# Substitutions in a minibinder against a Bacteroidota helix-turn-helix transcriptional regulator

The site on this Bacteroidota helix-turn-helix transcriptional regulator posed a mixed chemical problem. Its helices presented aliphatic and aromatic side chains interspersed with amides, a serine and several charges, so a binder had to cover greasy surface while accommodating the polar groups beside it.

Target sequence: MSFGDNLKKIRAEKDISQGDLAKMINVHATHISRYERNLTSPTIDVAKKIADALEVSTDALIYGSNEQIINNKLNDEELLQLFHKVQKLDDENITSVKAMLKAFVFQKDIQKQLA

Starting minibinder, 91 residues: SHYTRREIRRISRNFQAETRILDEKPAELYPLLAILADPKSSDEAKARARKRIKEITDIMDPVFGPAARNLLKLFEAAEQLEAEEAAEAAQ

Predicted complex (target, then binder):
Amino acid sequence: MSFGDNLKKIRAEKDISQGDLAKMINVHATHISRYERNLTSPTIDVAKKIADALEVSTDALIYGSNEQIINNKLNDEELLQLFHKVQKLDDENITSVKAMLKAFVFQKDIQKQLA
Amino acid sequence: SHYTRREIRRISRNFQAETRILDEKPAELYPLLAILADPKSSDEAKARARKRIKEITDIMDPVFGPAARNLLKLFEAAEQLEAEEAAEAAQ
């Protein structure tokens, strides 16, 4: 989903009008309308102000919520349970799991290319 | 099974050491893949690149089994720690 789509969804979920959001970040309401319609892109500084005003991360505006991403892209119940288990590890071990998975996928792609 | 804190730290260090090998090797592979993708590369250059890629993947392949086994132990240790914390909170 685009930034504008995520912005519109998050703003509507929090029951904040385009006008209210514009007031919160000191811009004209037409700027919010243009962002939501994907007609213009905000600067990173403006995106941060929007995220702060809506009490969400900047990543939620750019990529969508983690829950939405997981629900829309991961349908395998066993894979979801494995991700849940990985999240319980400390940060250093989560980093190690990421390295392991990236290397495995990368190596399998290479092996397919060379077959 | 029951893991002491010392055992958990050892398993974590071993897992991290194993995955470090896997994290470092892709950087060596990228230039070789570029050689294979380049239509201007000679057949000889591509053959050398394929040989080197196989050497690198042969280093990586045997690491996945031990790393996966240590990861499973870390999952068990995490479940154990949660159960211990829940029991303490219920006191």
């Amino acid at each position: 989903m685009s930034f504008g789509d995520n912005l519109k969804k998050i703003r509507a979920e929090k029951d904040i009008s385009q006008g209210d959001l514009a007031k919160m970040i000191n811009v004209h309401a037409t700027h919010i309308s243009r962002y939501e319609r994907n007609l213009t892109s905000p600067t990173i500084d403006v995106a941060k102000k929007i995220a702060d005003a809506l009490e969400v991360s900047t990543d939620a505006l750019i990529y969508g919520s983690n829950e939405q991403i997981i629900n829309n892209k991961l349908n395998d119940e066993e894979l979801l349970q494995l991700f849940h288990k990985v999240q319980k590890l400390d940060d250093e071990n989560i980093t190690s799991v990421k390295a392991m998975l990236k290397a495995f996928v990368f190596q399998k792609d290479i092996q397919k290319q060379l077959a | 099974s029951h893991y002491t804190r010392r055992e958990i730290r050892r398993i974590s260090r071993n897992f991290q050491a194993e995955t470090r090998i896997l994290d470092e090797k892709p950087a060596e592979l990228y230039p070789l893949l570029a050689i294979l993708a380049d239509p201007k590369s000679s057949d000889e250059a591509k053959a050398r690149a394929r040989k080197r890629i196989k050497e690198i993947t042969d280093i990586m392949d045997p690491v996945f089994g031990p790393a996966a086994r240590n990861l499973l132990k870390l999952f068990e240790a995490a479940e154990q720690l949660e159960a211990e914390e829940a029991a303490e909170a219920a006191q």

At each step, a script made one or two substitutions in the best design so far, called the parent. All structures and effects on binding were computational predictions, and none was measured.

## Step 1: D61N

The D61N substitution was predicted to be neutral for affinity, and the parent was kept. In the binder's second helix, D61 hydrogen-bonded to target Q107, and asparagine did the same. A glutamine amide can pair with either side chain, which suggested that this contact did not need a negative charge.

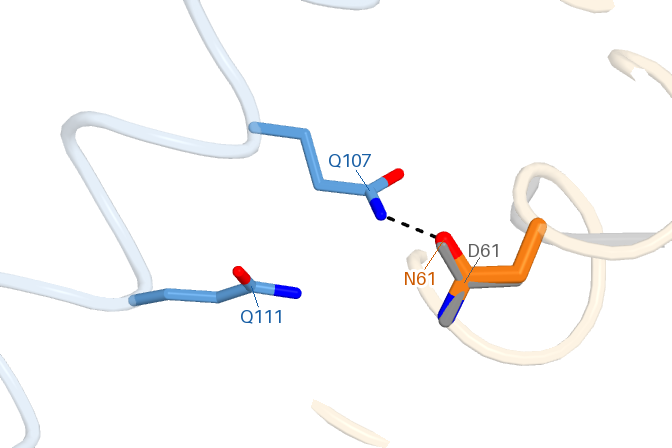
D61N beside target Q107 and Q111, with the old side chain in gray, the new one in orange and target residues in blue. These views use one predicted model apiece and draw its polar contacts as dashes; the text follows the consensus of the predictions, so the two can differ.

## Step 2: L72F

Applied to the parent, L72F favored predicted binding and was carried forward. The leucine in binder helix 2 had no stable contact with the target, whereas phenylalanine packed against target L82. The longer aromatic side chain probably reached nonpolar surface that leucine had left uncovered.

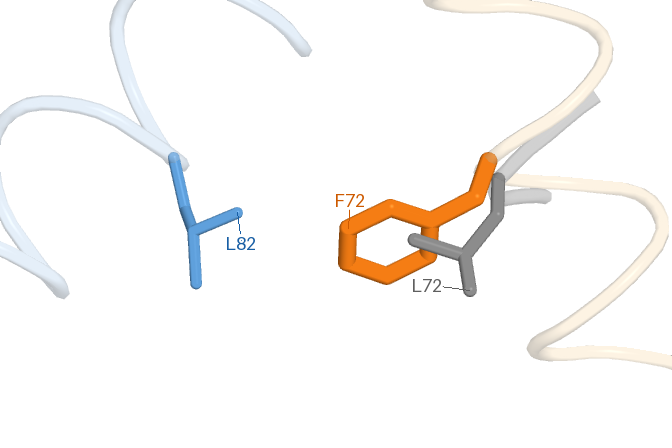
L72F with target L82.

## Step 3: L74T

In the modelled complex, the L74T variant bound less favorably than the parent and was dropped. L74, in binder helix 2, only grazed target L89 and N93. Threonine packed against both, and binder M60 gained contact with target Q107. However, the hydrogen bond from binder Q16 to target N93 disappeared, as did the salt bridge from binder E82 to target K88. Those polar losses may have outweighed the added packing.

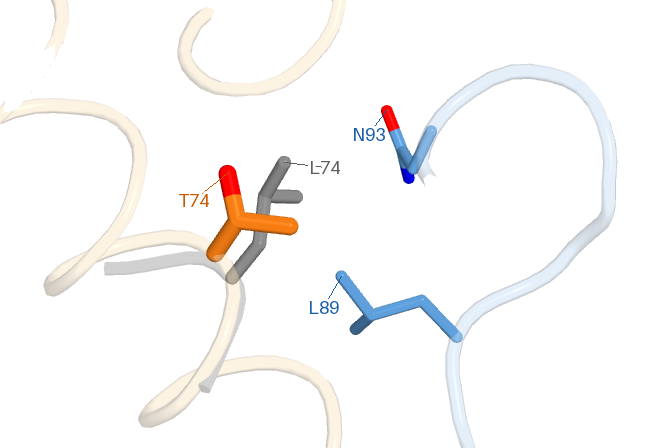
L74T with target L89 and N93.

## Step 4: L22D

In silico, the L22D variant's predicted affinity declined steeply relative to the parent, which was retained. L22, in binder helix 1, had rested against target M100 and A103, but the variant could not be placed on the target with confidence. Burying a carboxylate against these nonpolar residues would strip away its water without supplying a partner, a likely source of the penalty.

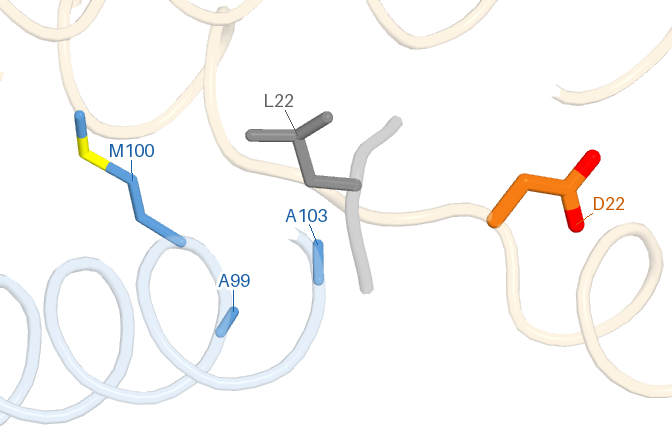
L22D laid onto the parent's pose, with target A99, M100 and A103.

## Step 5: S12D

The S12D substitution reduced predicted affinity and was not kept. Serine and aspartate at this helix 1 position both hydrogen-bonded to target N93, and binder Q16 even gained packing with target E92 and a hydrogen bond to target S96. The aspartate, however, brought its negative charge close to that of E92, and repulsion plausibly outweighed the gains.

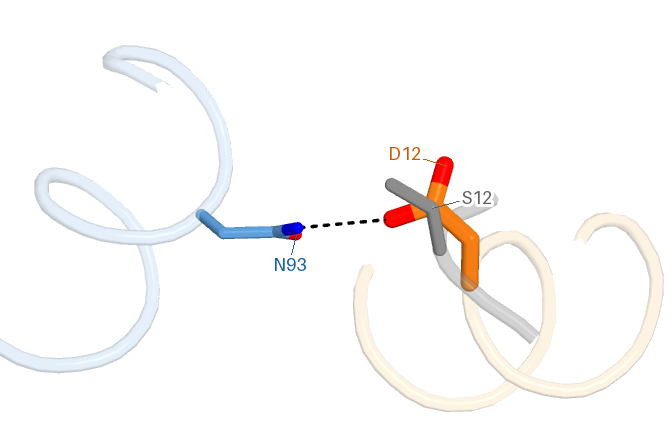
S12D with target N93.

## Step 6: T19A and R48Q

Applied together, T19A and R48Q were binding-neutral in the prediction, so the parent stood. In binder helix 1, T19 both packed against and hydrogen-bonded to target S96, while alanine kept only the packing. Position 48, in helix 2, made no lasting target contact as either residue. The threonine's hydrogen bond therefore seemed dispensable, although the two substitutions were not tested separately.

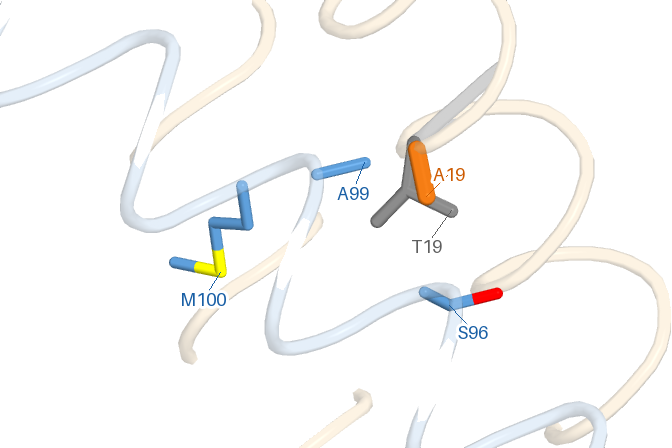
T19A with target S96, A99 and M100.

## Step 7: A78N

In simulations of the complex, the A78N variant was predicted to bind more favorably than the parent and replaced it. Alanine in binder helix 2 had made no persistent contact, but asparagine hydrogen-bonded to the backbone of target K88. Its amide apparently had the reach and polarity to satisfy a main-chain group where a target helix gave way to a loop.

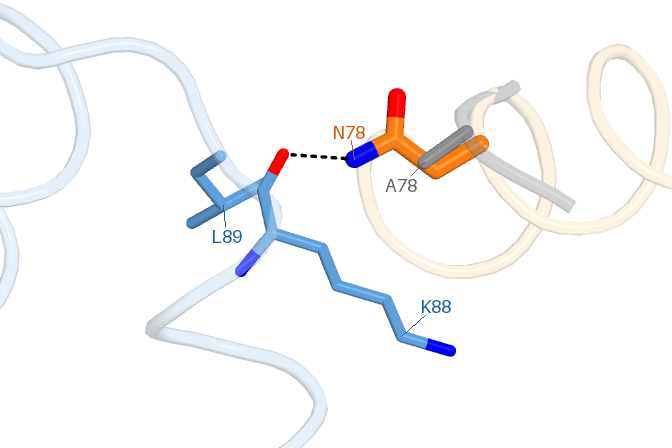
A78N with target K88 and L89.

## Step 8: S12H and F15E

With S12H and F15E, computed affinity fell far below the parent's, and the pair was discarded. In the parent's first helix, S12 hydrogen-bonded to target N93, and F15 lay against target N93, S96 and V97. The variant had no reliable bound arrangement. Exchanging an aromatic ring for a charge beside V97 was a plausible cause, but the histidine's share could not be separated.

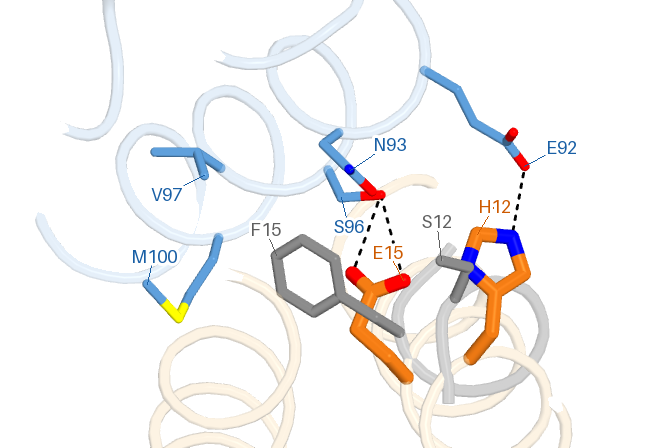
S12H and F15E with target E92, N93, S96, V97 and M100.

## Step 9: D23W

The D23W substitution lowered modelled affinity and was set aside. Aspartate in binder helix 1 packed against target A99, and tryptophan did likewise without finding another partner. The contacts did not explain the decline, though a large ring may have been awkward to accommodate there.

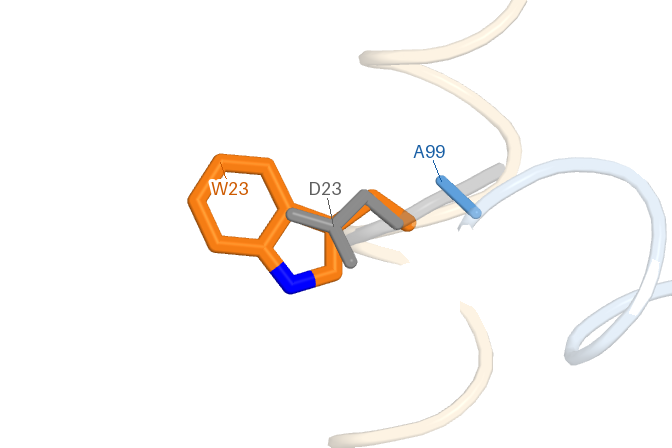
D23W with target A99.

## Step 10: P26K and Y30R

Introduced together, P26K and Y30R favored predicted binding, and both entered the parent. In binder helix 1, P26 and Y30 had each contacted target F106. K26 kept that contact and added packing against target K102, while R30 only brushed F106. Binder F15 lost its packing with target N93, and binder D23 with target A99.

Two lysines cannot form a salt bridge, so the new contact probably involved their hydrocarbon stems. Removing proline may also have regularized the helix, but neither substitution could be credited alone.

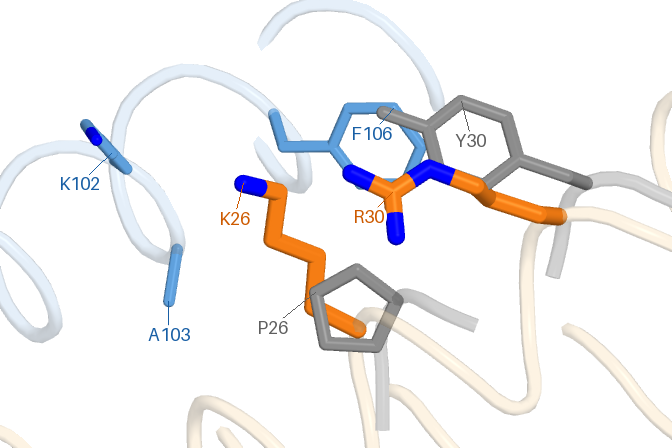
P26K and Y30R with target K102, A103 and F106.

## Step 11: L71P and F75W

In simulations, the variant carrying L71P and F75W was predicted to bind far less favorably than the parent and was rejected. In binder helix 2, L71 had covered target V97, and F75 had nestled against target K85, V86 and L89. No dependable placement emerged for the variant. Proline could have disrupted the helix and tryptophan could have crowded its neighbors, but this step did not distinguish the two.

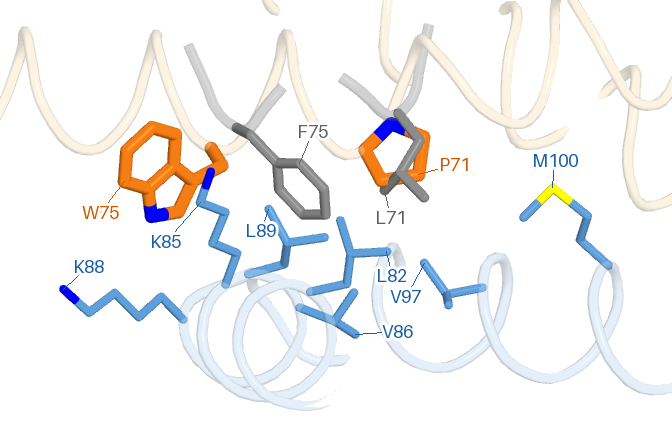
L71P and F75W with target L82, K85, V86, K88, L89, V97 and M100.

## Step 12: L71W

The L71W variant's computed affinity dropped sharply, leaving the parent in place. Leucine in binder helix 2 contacted target V97, whereas tryptophan also reached target V86, M100 and L101. Binder A67 gained packing with target M100, and binder K26 lost it with target K102. The wider contacts did not account for the result; possibly the indole was too large for the space and strained the overall fit.

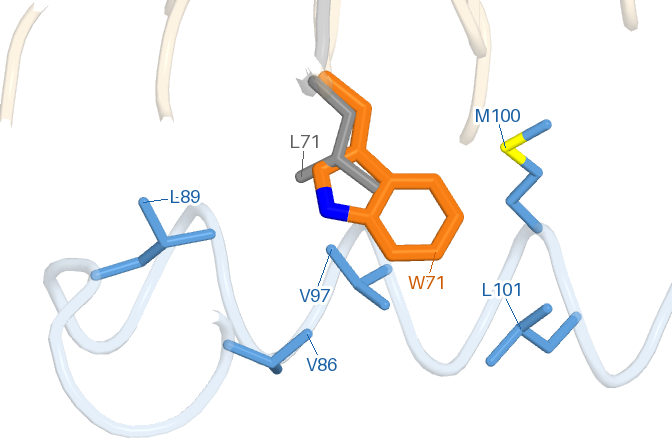
L71W with target V86, L89, V97, M100 and L101.

## Step 13: D23S

The D23S substitution left predicted affinity about the same and was not adopted. In this parent, D23 of helix 1 made only glancing contact with target A99, as did serine. The charge thus seemed unimportant, pointing to tryptophan's own bulk or hydrophobicity as the earlier problem at this position.

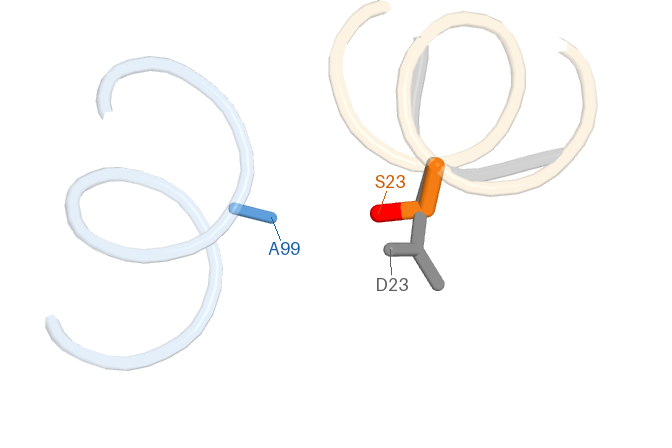
D23S with target A99.

## Step 14: P39D

Applied to the parent, P39D was computed to be binding-neutral and was not carried forward. Neither proline nor aspartate in this binder loop engaged the target consistently, which probably explained why the added charge mattered so little.

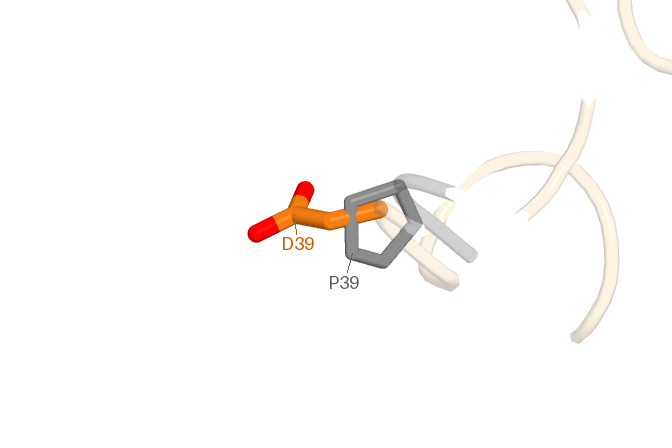
P39D, with no target residue close enough to be drawn.

## Step 15: T19Y

In the modelled complex, the T19Y variant bound much less favorably than the parent and was dropped. Tyrosine in binder helix 1 lost the hydrogen bond to target S96 and spread across target S96, A99 and M100, while binder K26 lost contact with target K102. Because the alanine-bearing variant had tolerated losing that hydrogen bond, crowding by the ring was the likelier cause.

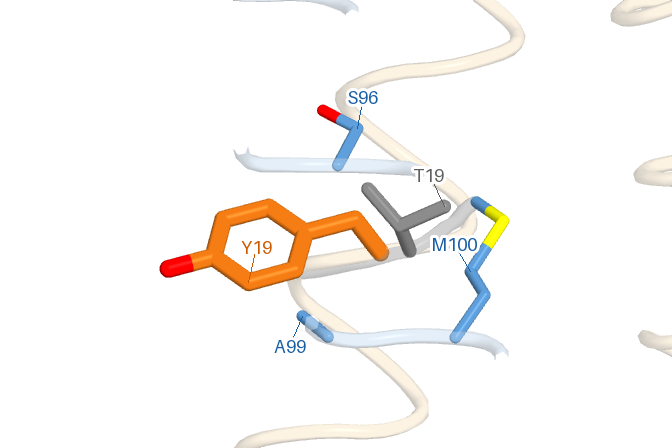
T19Y with target S96, A99 and M100.

## Step 16: M60I and E82L

With M60I and E82L, computed affinity declined greatly, and the parent was kept. Both positions lay in binder helix 2. M60 had packed against target Q107, which isoleucine scarcely reached. E82 had packed and formed a salt bridge with target K88, but leucine could not pair with that charge and made only marginal contact. Binder K26 also lost its packing with target K102. Either substitution, or both, could have driven the decline.

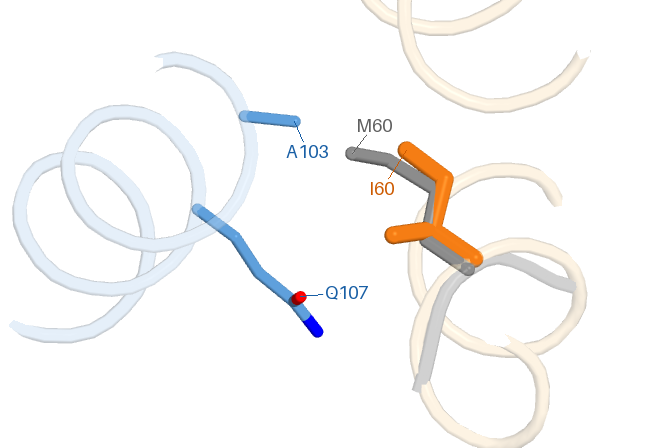
M60I with target A103 and Q107.

## Step 17: F75W

The F75W substitution strongly reduced predicted affinity and was not kept. Tryptophan in binder helix 2 still touched target K85 and L89 but exchanged target V86 for L82. Nearby, binder F72 lost its packing with target L82, binder N78 its hydrogen bond to the target K88 backbone, and binder E79 its salt bridge with target K85. The larger ring appeared to displace its neighbors, and it was predicted to be harmful even without L71P.

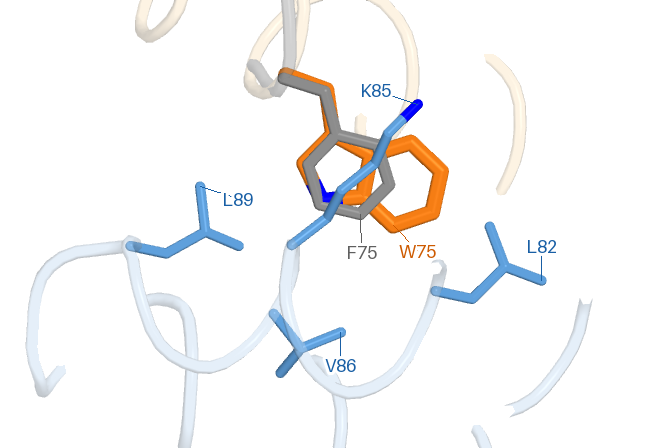
F75W with target L82, K85, V86 and L89.

## The design with P26K, Y30R, L72F and A78N

The best design overall carried L72F, A78N and the pair P26K and Y30R. Its predicted binding was far better than the starting design's, and its interface was modelled with confidence.

Final sequence: SHYTRREIRRISRNFQAETRILDEKKAELRPLLAILADPKSSDEAKARARKRIKEITDIMDPVFGPAARNLFKLFEANEQLEAEEAAEAAQ

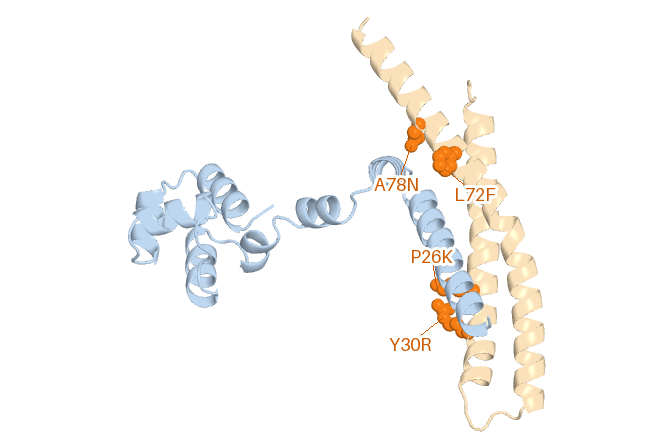
The whole final complex, with the target in pale blue, the binder in pale orange and the side chains that differ from the start as orange spheres.

## What the predictions favored

The predictions favored a nonpolar core of well-fitted side chains. Binder F15, L22, F64 and L71 covered the target helix around V97, M100 and F104, while binder F72 and F75 covered target L82, V86 and L89. Binder L29 and L33, never varied, lay against target F106 and I110, and nearby K26 and R30 were favored as a pair.

Around this core, the preferred design used polar partners: binder S12 and Q16 for target N93, aspartate or asparagine at binder position 61 for target Q107, and binder N78 for the target K88 backbone. Binder E79 and E82 paired with target K85 and K88. Binder position 19 suited a small residue, and M60 and E82 were better retained than replaced together.

The predictions disfavored an acid at binder position 22 or beside target E92, threonine at binder position 74, and oversized aromatics at binder positions 19, 23, 71 and 75. Added reach helped at positions 72 and 78, which had not yet engaged the target, whereas large rings were costly at positions that already packed against it.